# Designing an antibody against bacterial small ribosomal subunit protein uS9

Target sequence: MKEVIDTVGRRKTSVARAFLTPGKGTVTVNKRPVEEYFKDEFKRQQALRPLTLCEKAEEFDVKINVQGGGLSGQSGAVSLAIARALTESDEALRAVLRTERLLTRDPRMVERKKFGRKKARKRFQFSKR

Starting antibody Fv, numbered sequentially along each chain: VH: QVQLQESGPGLVKPSETLSLTCTVSGFSLDYKALHWVRQAPGKGLEWLGVILGDGYPNYNTPFTSRLTISVDTSKNQFSLKLSSVTAADTAVYYCARGHDNAFGHWGQGTLVTVSS VL: EIVLTQSPDFQSVTPKEKVTITCRASQSISKLFHWYQQKPDQSPKLLIKHVTELLSGIPSRFSGSGSGTDFTLTINSLEAEDAATYYCQQRDGLPYTFGQGTKLEIK

Backbone model:
Amino acid sequence: MKEVIDTVGRRKTSVARAFLTPGKGTVTVNKRPVEEYFKDEFKRQQALRPLTLCEKAEEFDVKINVQGGGLSGQSGAVSLAIARALTESDEALRAVLRTERLLTRDPRMVERKKFGRKKARKRFQFSKR
Amino acid sequence: QVQLQESGPGLVKPSETLSLTCTVSGFSLDYKALHWVRQAPGKGLEWLGVILGDGYPNYNTPFTSRLTISVDTSKNQFSLKLSSVTAADTAVYYCARGHDNAFGHWGQGTLVTVSS
Amino acid sequence: EIVLTQSPDFQSVTPKEKVTITCRASQSISKLFHWYQQKPDQSPKLLIKHVTELLSGIPSRFSGSGSGTDFTLTINSLEAEDAATYYCQQRDGLPYTFGQGTKLEIK
Repeated sequence: MKEVIDTVGRRKTSVARAFLTPGKGTVTVNKRPVEEYFKDEFKRQQALRPLTLCEKAEEFDVKINVQGGGLSGQSGAVSLAIARALTESDEALRAVLRTERLLTRDPRMVERKKFGRKKARKRFQFSKR
Repeated sequence: QVQLQESGPGLVKPSETLSLTCTVSGFSLDYKALHWVRQAPGKGLEWLGVILGDGYPNYNTPFTSRLTISVDTSKNQFSLKLSSVTAADTAVYYCARGHDNAFGHWGQGTLVTVSS
Repeated sequence: EIVLTQSPDFQSVTPKEKVTITCRASQSISKLFHWYQQKPDQSPKLLIKHVTELLSGIPSRFSGSGSGTDFTLTINSLEAEDAATYYCQQRDGLPYTFGQGTKLEIK
């Protein structure tokens, strides 16, 4: 009998629930293949980064239900849900995930908030994407 | 069938940059972690660094100023550049696939000699 | 950095004997600990992952055990093809490190 790990991740107004089972790397989001749901490669890679970082991309099947916000917020919520599921599957992975801050919101994003607004660019030089 | 193969020049002059490519087949680099490991002649294994398929690297501390690992997922290749080499960088260089937090697949290795 | 110290560095062994190789970590580590075999002029080969899990195709005479700081690779009845250098590895903390190696030879 396969063990199912059920976790939740939140990012802004987005909420993701991840269901992890032993498998071969199938990932679905809202009953669609992840490549179909997150067509933007960056968002898709960001969403699945916990699997990549832990080198577990071919060890689990992952079903994700996500709602709220846009695709960017949803990508972050999915990432957090998966990171929490991986930690429940193997506590040893917490150390790996913590160094990349994937158990917190916005773990590696450099740009947006840190560089300020677009029009204030003359003072801050960047805009949010 | 997973395969990794290192390629690059076997001889590099001191102070120059060592540059290697690992070509992979039998799996997509998407969502995978790729590692470089080296072994000086007659010595043990030394982990150099990792890169994720999305281009995020992590380097062993002594190499952070000299080492660059990069990936081109469209070509199924990842590469290593080590600048300012000395004789101490003479080694067999391996690429390895990270899977389940272990190195289950290794390239054949390529000897790089640093010599005048 | 987590230092892994293997013992012995070298051992000459008669076939059919039991061989034990130890690996001591400088601090307590998790089950993200592995053993590799490397024969001359070959790439390392993963034997055992996560302390005890034999890879497919590895003879059952190999086994791993341990926890915390002390880990052991055992070959219950040595075969001639087991002559090689053996390395332990930890993936519990960055940077990832290997032990210095244990070379086994056949008498």

All structures and outcomes here are computed predictions about the interface, not measurements.

## Heavy-chain contacts with target Glu55

Q: Heavy-chain Asn101 hydrogen-bonds to target Cys54's backbone and, through its own backbone, to Glu55. Does N101G make the binder stick better?

A: No, predicted binding stays roughly level, and the starting design remains the incumbent, our best so far. Glycine keeps only the Glu55 bond, suggesting the Cys54 bond is dispensable.

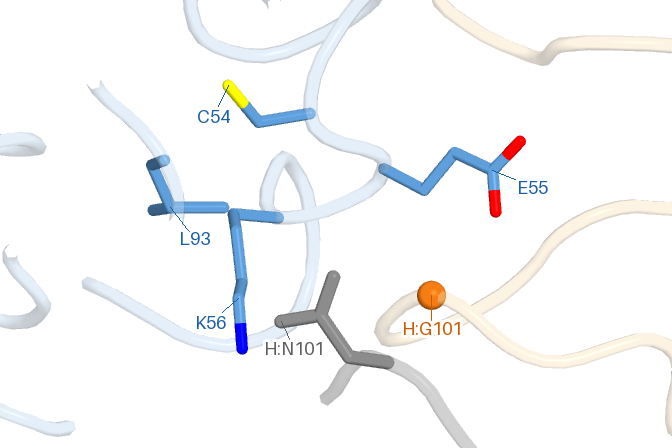
Heavy-chain N101G, old side chain gray and new residue orange, with target Cys54 and Glu55 in blue. In every panel, a dashed line is a polar contact in that particular model; a bond that most other predictions lack is treated as absent in the text.

Q: Heavy-chain Ala33 rests against target Glu55. Does A33D push affinity up or down?

A: Sharply down, in the prediction. No reliable pose emerges, plausibly because aspartate crowds and repels the glutamate.

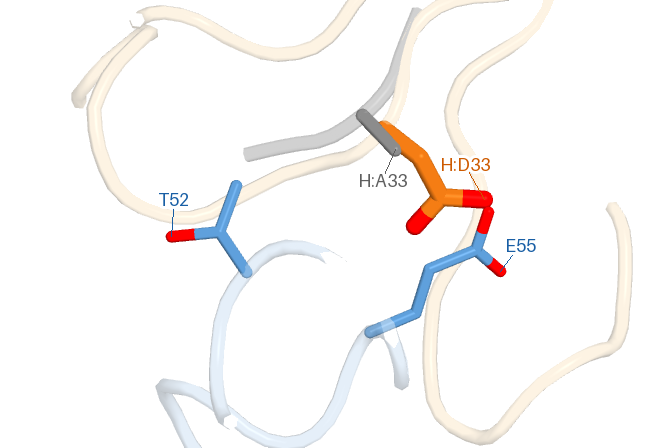
Heavy-chain A33D laid onto the earlier pose, with target Thr52 and Glu55.

## The CDR-L3 and CDR-H3 loops

Q: Light-chain Pro95 has no steady target contact. How does P95L affect affinity?

A: Predicted affinity increases, making this the incumbent. Leucine makes no lasting contact either, but the pose shifts: light-chain Arg91 reaches target Leu53's backbone and Val96, and light-chain Leu94 meets target Glu100. Removing the rigid proline may let the loop settle differently.

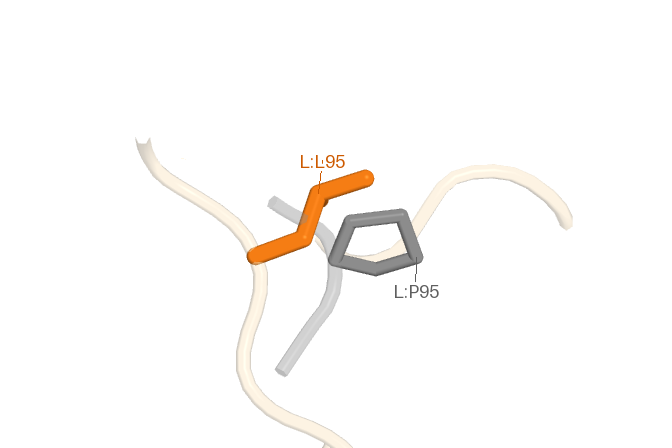
Light-chain P95L, with the old binder laid onto the new pose.

Q: Heavy-chain Arg97 salt-bridges target Glu58, and light-chain Tyr96 hydrogen-bonds to target Glu55. Should we expect R97G/Y96R to leave binding intact?

A: Yes, modelled binding is about unchanged, so the incumbent stays. Gly97 loses contact, and light-chain Arg96 gains a salt bridge to target Glu55 while light-chain Arg91 loses its own. Gains and losses may cancel.

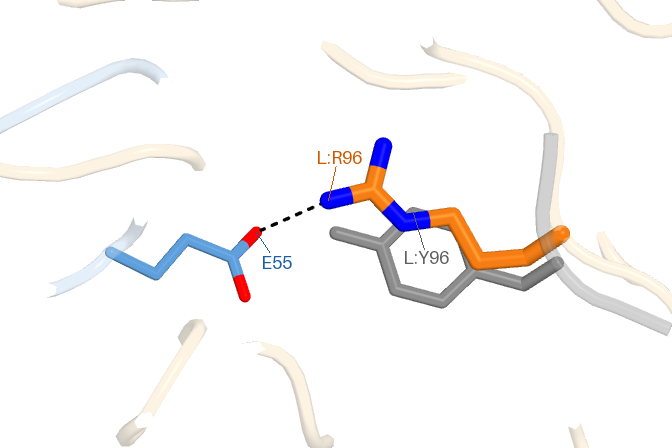
Light-chain Y96R with target Glu55.

Q: Heavy-chain Tyr59 makes no consistent contact, while heavy-chain Asp100 salt-bridges target Lys56 near Glu59. Would Y59W/D100R be preferred over the incumbent?

A: No, the incumbent is predicted to bind far better. Trp59 gains no contact; Arg100 pairs with target Glu59 but sits near positive Lys56, and heavy-chain Tyr31 loses its bond to target Arg44. Charge reversal is a plausible cause, though neither edit is isolated.

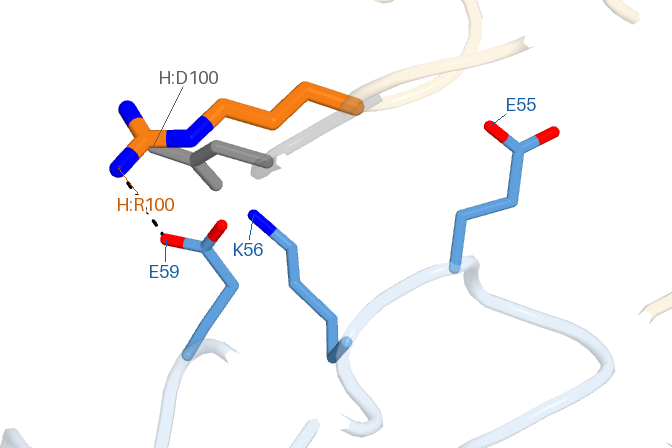
Heavy-chain D100R with target Lys56 and Glu59.

## Around CDR-H1 and heavy-chain Asn101

Q: Heavy-chain Lys32 salt-bridges target Glu58, and heavy-chain Asn101 bonds to target Cys54 and Glu55. Does K32Q/N101K improve the grip?

A: No, predicted binding is far worse, with no dependable pose. The removed charge at 32 or the long lysine at 101 could be responsible.

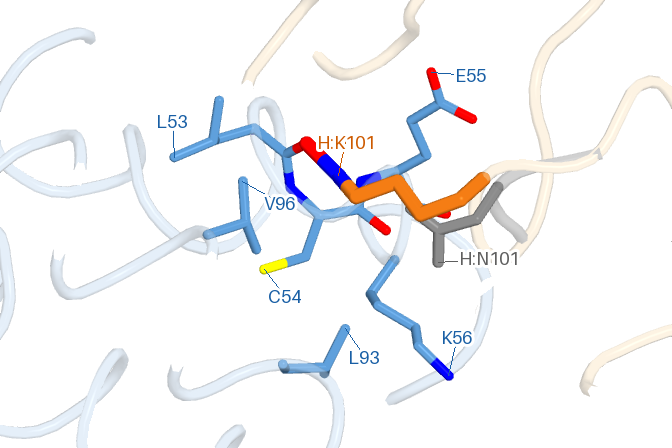
Heavy-chain N101K with target Cys54, Glu55 and Lys56.

Q: Heavy-chain Asp30 has no stable target contact in the incumbent. Which way does D30L move affinity?

A: Up, by prediction, and the edit is carried forward. The pose shifts without leucine gaining a steady partner, so contacts do not explain the result. Removing a charge that started near target Glu41 may help.

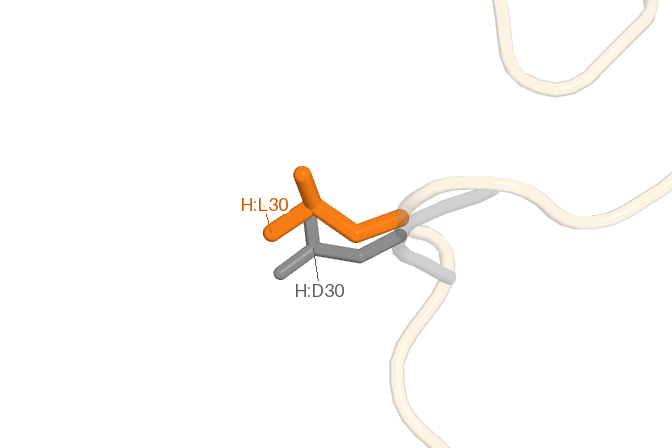
Heavy-chain D30L, with no target residue close enough to draw.

Q: Heavy-chain Ala33 still lies against target Glu55. What does A33E do to affinity?

A: Computed affinity decreases greatly, and the pose is uncertain. As with aspartate, a larger, negative side chain probably cannot sit beside that glutamate.

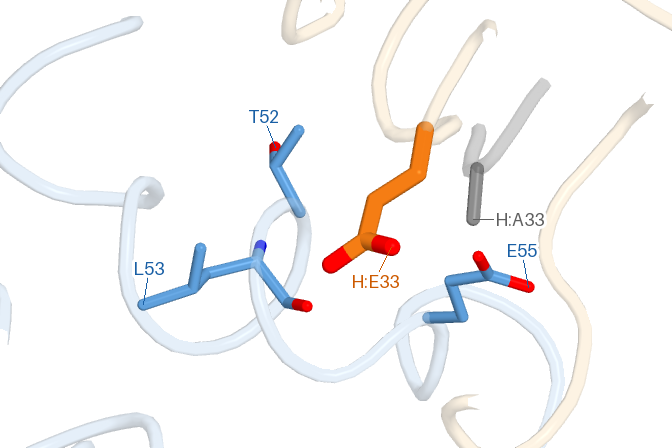
Heavy-chain A33E with target Thr52, Leu53 and Glu55.

Q: Heavy-chain Asn101 bonds to target Cys54 and both bonds to and presses on Glu55. Does N101T preserve binding or change it?

A: Predicted binding changes much for the worse. Of those contacts, threonine retains only the backbone bond to Glu55. Since glycine is tolerated without the Cys54 bond, threonine's branching near the backbone is the likelier problem.

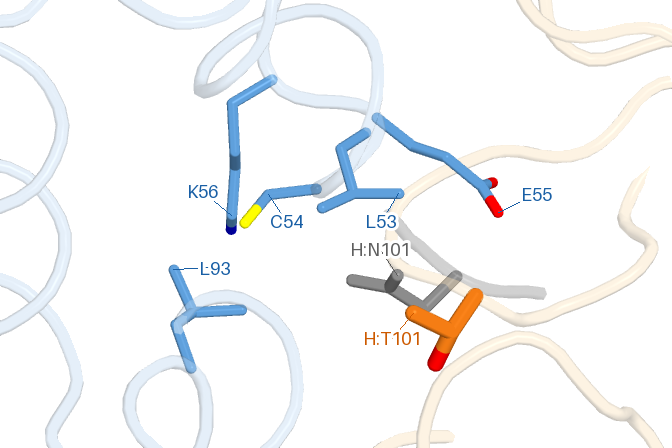
Heavy-chain N101T with target Cys54 and Glu55.

Q: Heavy-chain Pro57 grazes target Phe115, while heavy-chain Asn101 holds target Cys54 and Glu55. Would we choose P57T/N101H over the incumbent?

A: No, the incumbent's predicted binding is far stronger. Thr57 has no steady partner; His101 keeps the Glu55 backbone bond and leans on target Cys54 and Leu93 without the Cys54 bond. This round alone cannot apportion the loss.

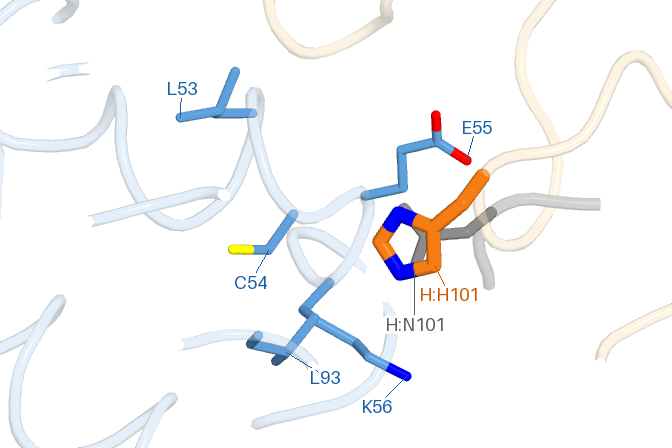
Heavy-chain N101H with target Cys54, Glu55 and Leu93.

## Around target Leu53 and Cys54

Q: Light-chain Arg91 salt-bridges target Glu55, bonds to Leu53's backbone and lies against Val96. Does R91V make the binder hold tighter?

A: No, modelled binding worsens. Valine only brushes target Ala95 and Val96, and the shifted pose loses heavy-chain contacts with target Glu58 and Cys54. Arginine's reach and charge both seem useful.

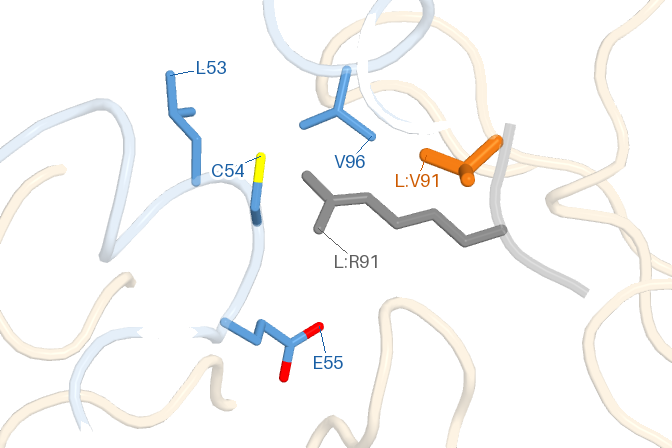
Light-chain R91V with target Leu53, Glu55 and Val96.

Q: Heavy-chain Gly53 and Asn58 lightly touch target Thr52 and Phe115, respectively. Does G53K/N58Y raise or lower affinity?

A: It lowers predicted affinity. Lys53 skims target Gln45, while Tyr58 hydrogen-bonds to target Arg49 and Glu100 and nestles against Leu53. These added contacts do not explain the loss; perhaps the loop needs glycine's flexibility.

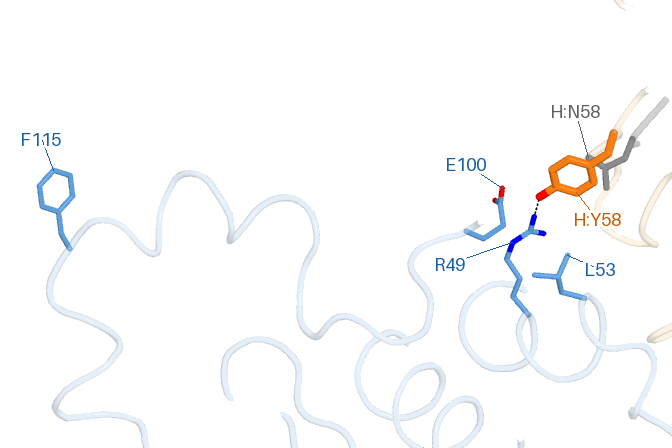
Heavy-chain N58Y with target Arg49, Leu53 and Glu100.

Q: Consider heavy-chain Asn101 again, bonded to target Cys54 and Glu55. What is the effect of N101H alone?

A: Predicted affinity decreases, though less than with P57T, suggesting that edit adds its own cost. Histidine keeps both bonds and touches target Leu93, but heavy-chain contacts with target Glu58 are lost. The ring's bulk may displace the binder.

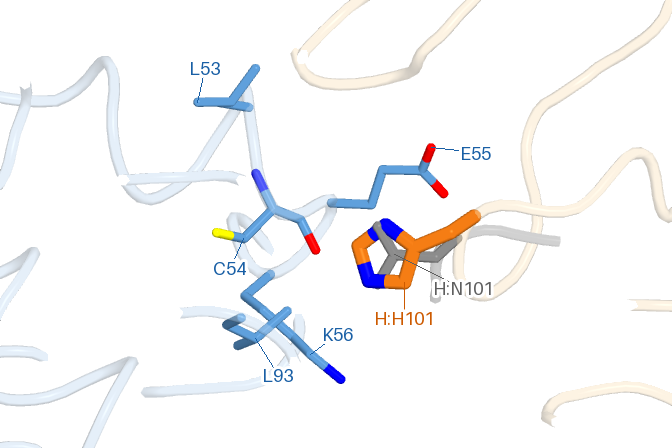
Heavy-chain N101H with target Cys54, Glu55 and Leu93.

## Target Glu58 and the CDR-L3 side

Q: Heavy-chain Lys32 lies along target Glu58 and salt-bridges it; heavy-chain His99 scarcely reaches target Glu55 and Glu59. Should K32Y/H99L leave binding as it is?

A: Predicted binding changes for the better, and both edits join the incumbent. Tyr32 covers target Ala57 and Glu58, hydrogen-bonding to the latter. Leu99 also meets Glu58, and its backbone bonds to target Glu55. Heavy-chain Tyr31 and His35 gain bonds to target Glu35 and Glu55, respectively. Better packing may outweigh the lost salt bridge, but neither edit can be credited alone.

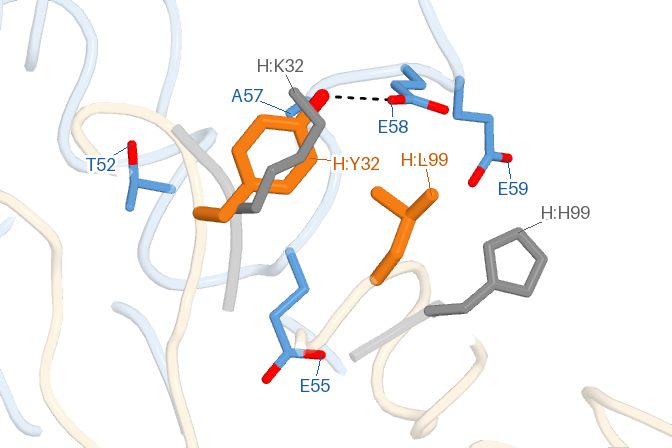
Heavy-chain K32Y/H99L with target Glu55, Ala57 and Glu58.

Q: Light-chain Arg91 engages target Leu53, Glu55 and Val96. Would R91K be the preferred variant?

A: No, the incumbent is expected to bind better. Lysine keeps all three contacts, but target Glu55 loses its bond to heavy-chain His35 and its packing with light-chain Tyr96. Arginine's broad, flat tip may organize this cluster better.

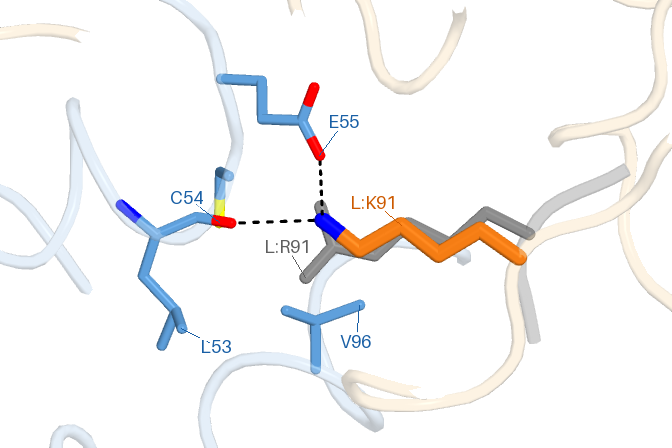
Light-chain R91K with target Leu53, Glu55 and Val96.

Q: Light-chain Leu94 sits against target Thr99 and Glu100. Does L94M strengthen binding?

A: No, computed binding stays about level, and leucine is kept. Methionine contacts target Leu53 instead, apparently an even trade.

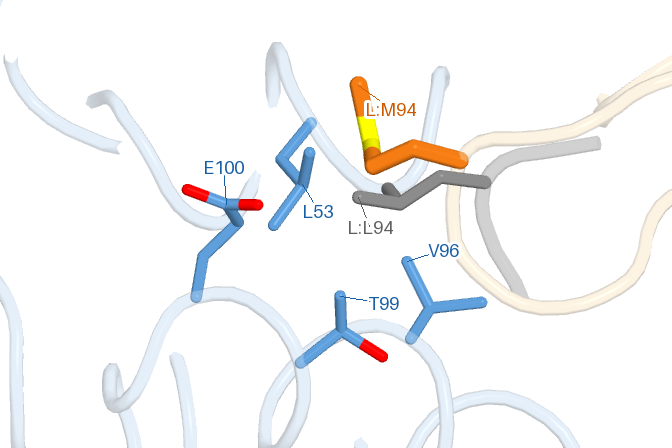
Light-chain L94M with target Leu53, Thr99 and Glu100.

Q: Heavy-chain Leu99 touches target Glu58 and bonds through its backbone to Glu55. Does L99A send affinity up or down?

A: Down, as modelled. Alanine keeps the backbone bond but loses the Glu58 contact, and light-chain Tyr96 no longer rests on target Glu55. Leucine's bulk therefore seems to contribute.

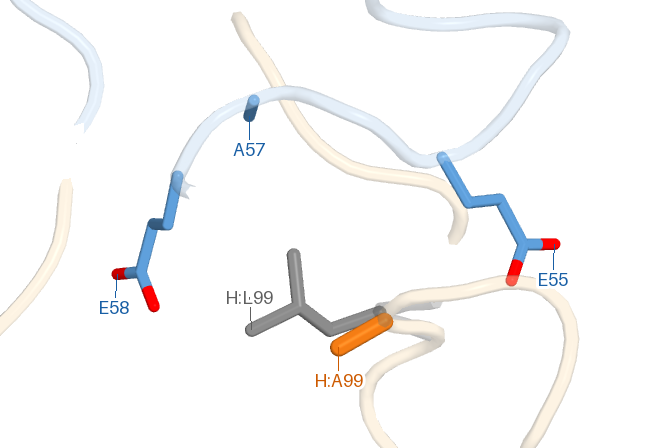
Heavy-chain L99A with target Glu55, Ala57 and Glu58.

## The whole interface

The best design carries light-chain P95L and heavy-chain D30L/K32Y/H99L. It has a confidently modelled interface and is predicted to bind far better than the start.

Its sequence: VH: QVQLQESGPGLVKPSETLSLTCTVSGFSLLYYALHWVRQAPGKGLEWLGVILGDGYPNYNTPFTSRLTISVDTSKNQFSLKLSSVTAADTAVYYCARGLDNAFGHWGQGTLVTVSS VL: EIVLTQSPDFQSVTPKEKVTITCRASQSISKLFHWYQQKPDQSPKLLIKHVTELLSGIPSRFSGSGSGTDFTLTINSLEAEDAATYYCQQRDGLLYTFGQGTKLEIK

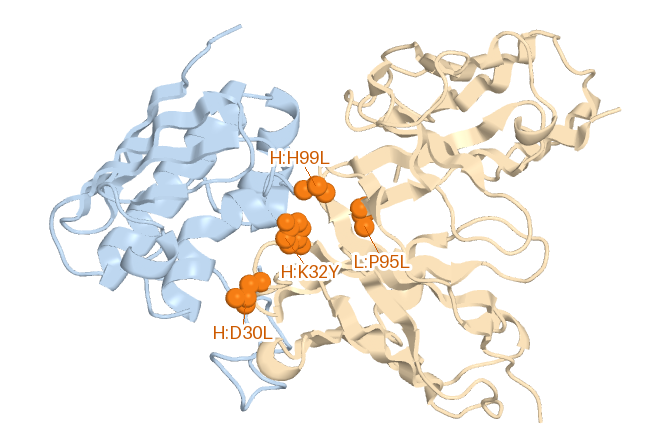
The final complex, target pale blue and binder pale orange, with side chains that differ from the start as orange spheres.

The predictions favor a binder that surrounds target Glu55. Light-chain Arg91 supplies the opposite charge, light-chain Tyr96 and heavy-chain His35 add hydrogen bonds, and the backbone of heavy-chain residues 99 to 101 supplies more. Space here appears limited, favoring alanine at heavy-chain 33 and asparagine or glycine at 101.

Around target Glu58, they favor heavy-chain Tyr32 with Leu99, an aromatic hydrogen-bond donor alongside a sizeable hydrophobic side chain. Leucine is also preferred at light-chain 95, apparently indirectly, and at heavy-chain 30, where it meets target Glu41 and Gln45 in the final model. Heavy-chain Asp54 and Asp100 pair with target Arg49 and Lys56, while heavy-chain Tyr31, Leu52 and Tyr56 add packing, though none of these five is tested alone.

The predictions argue against acids at heavy-chain 33, branched or bulky residues at heavy-chain 101, and replacing light-chain Arg91, even with lysine. They also caution against chasing extra contacts, since a variant can gain several and still be predicted to bind worse.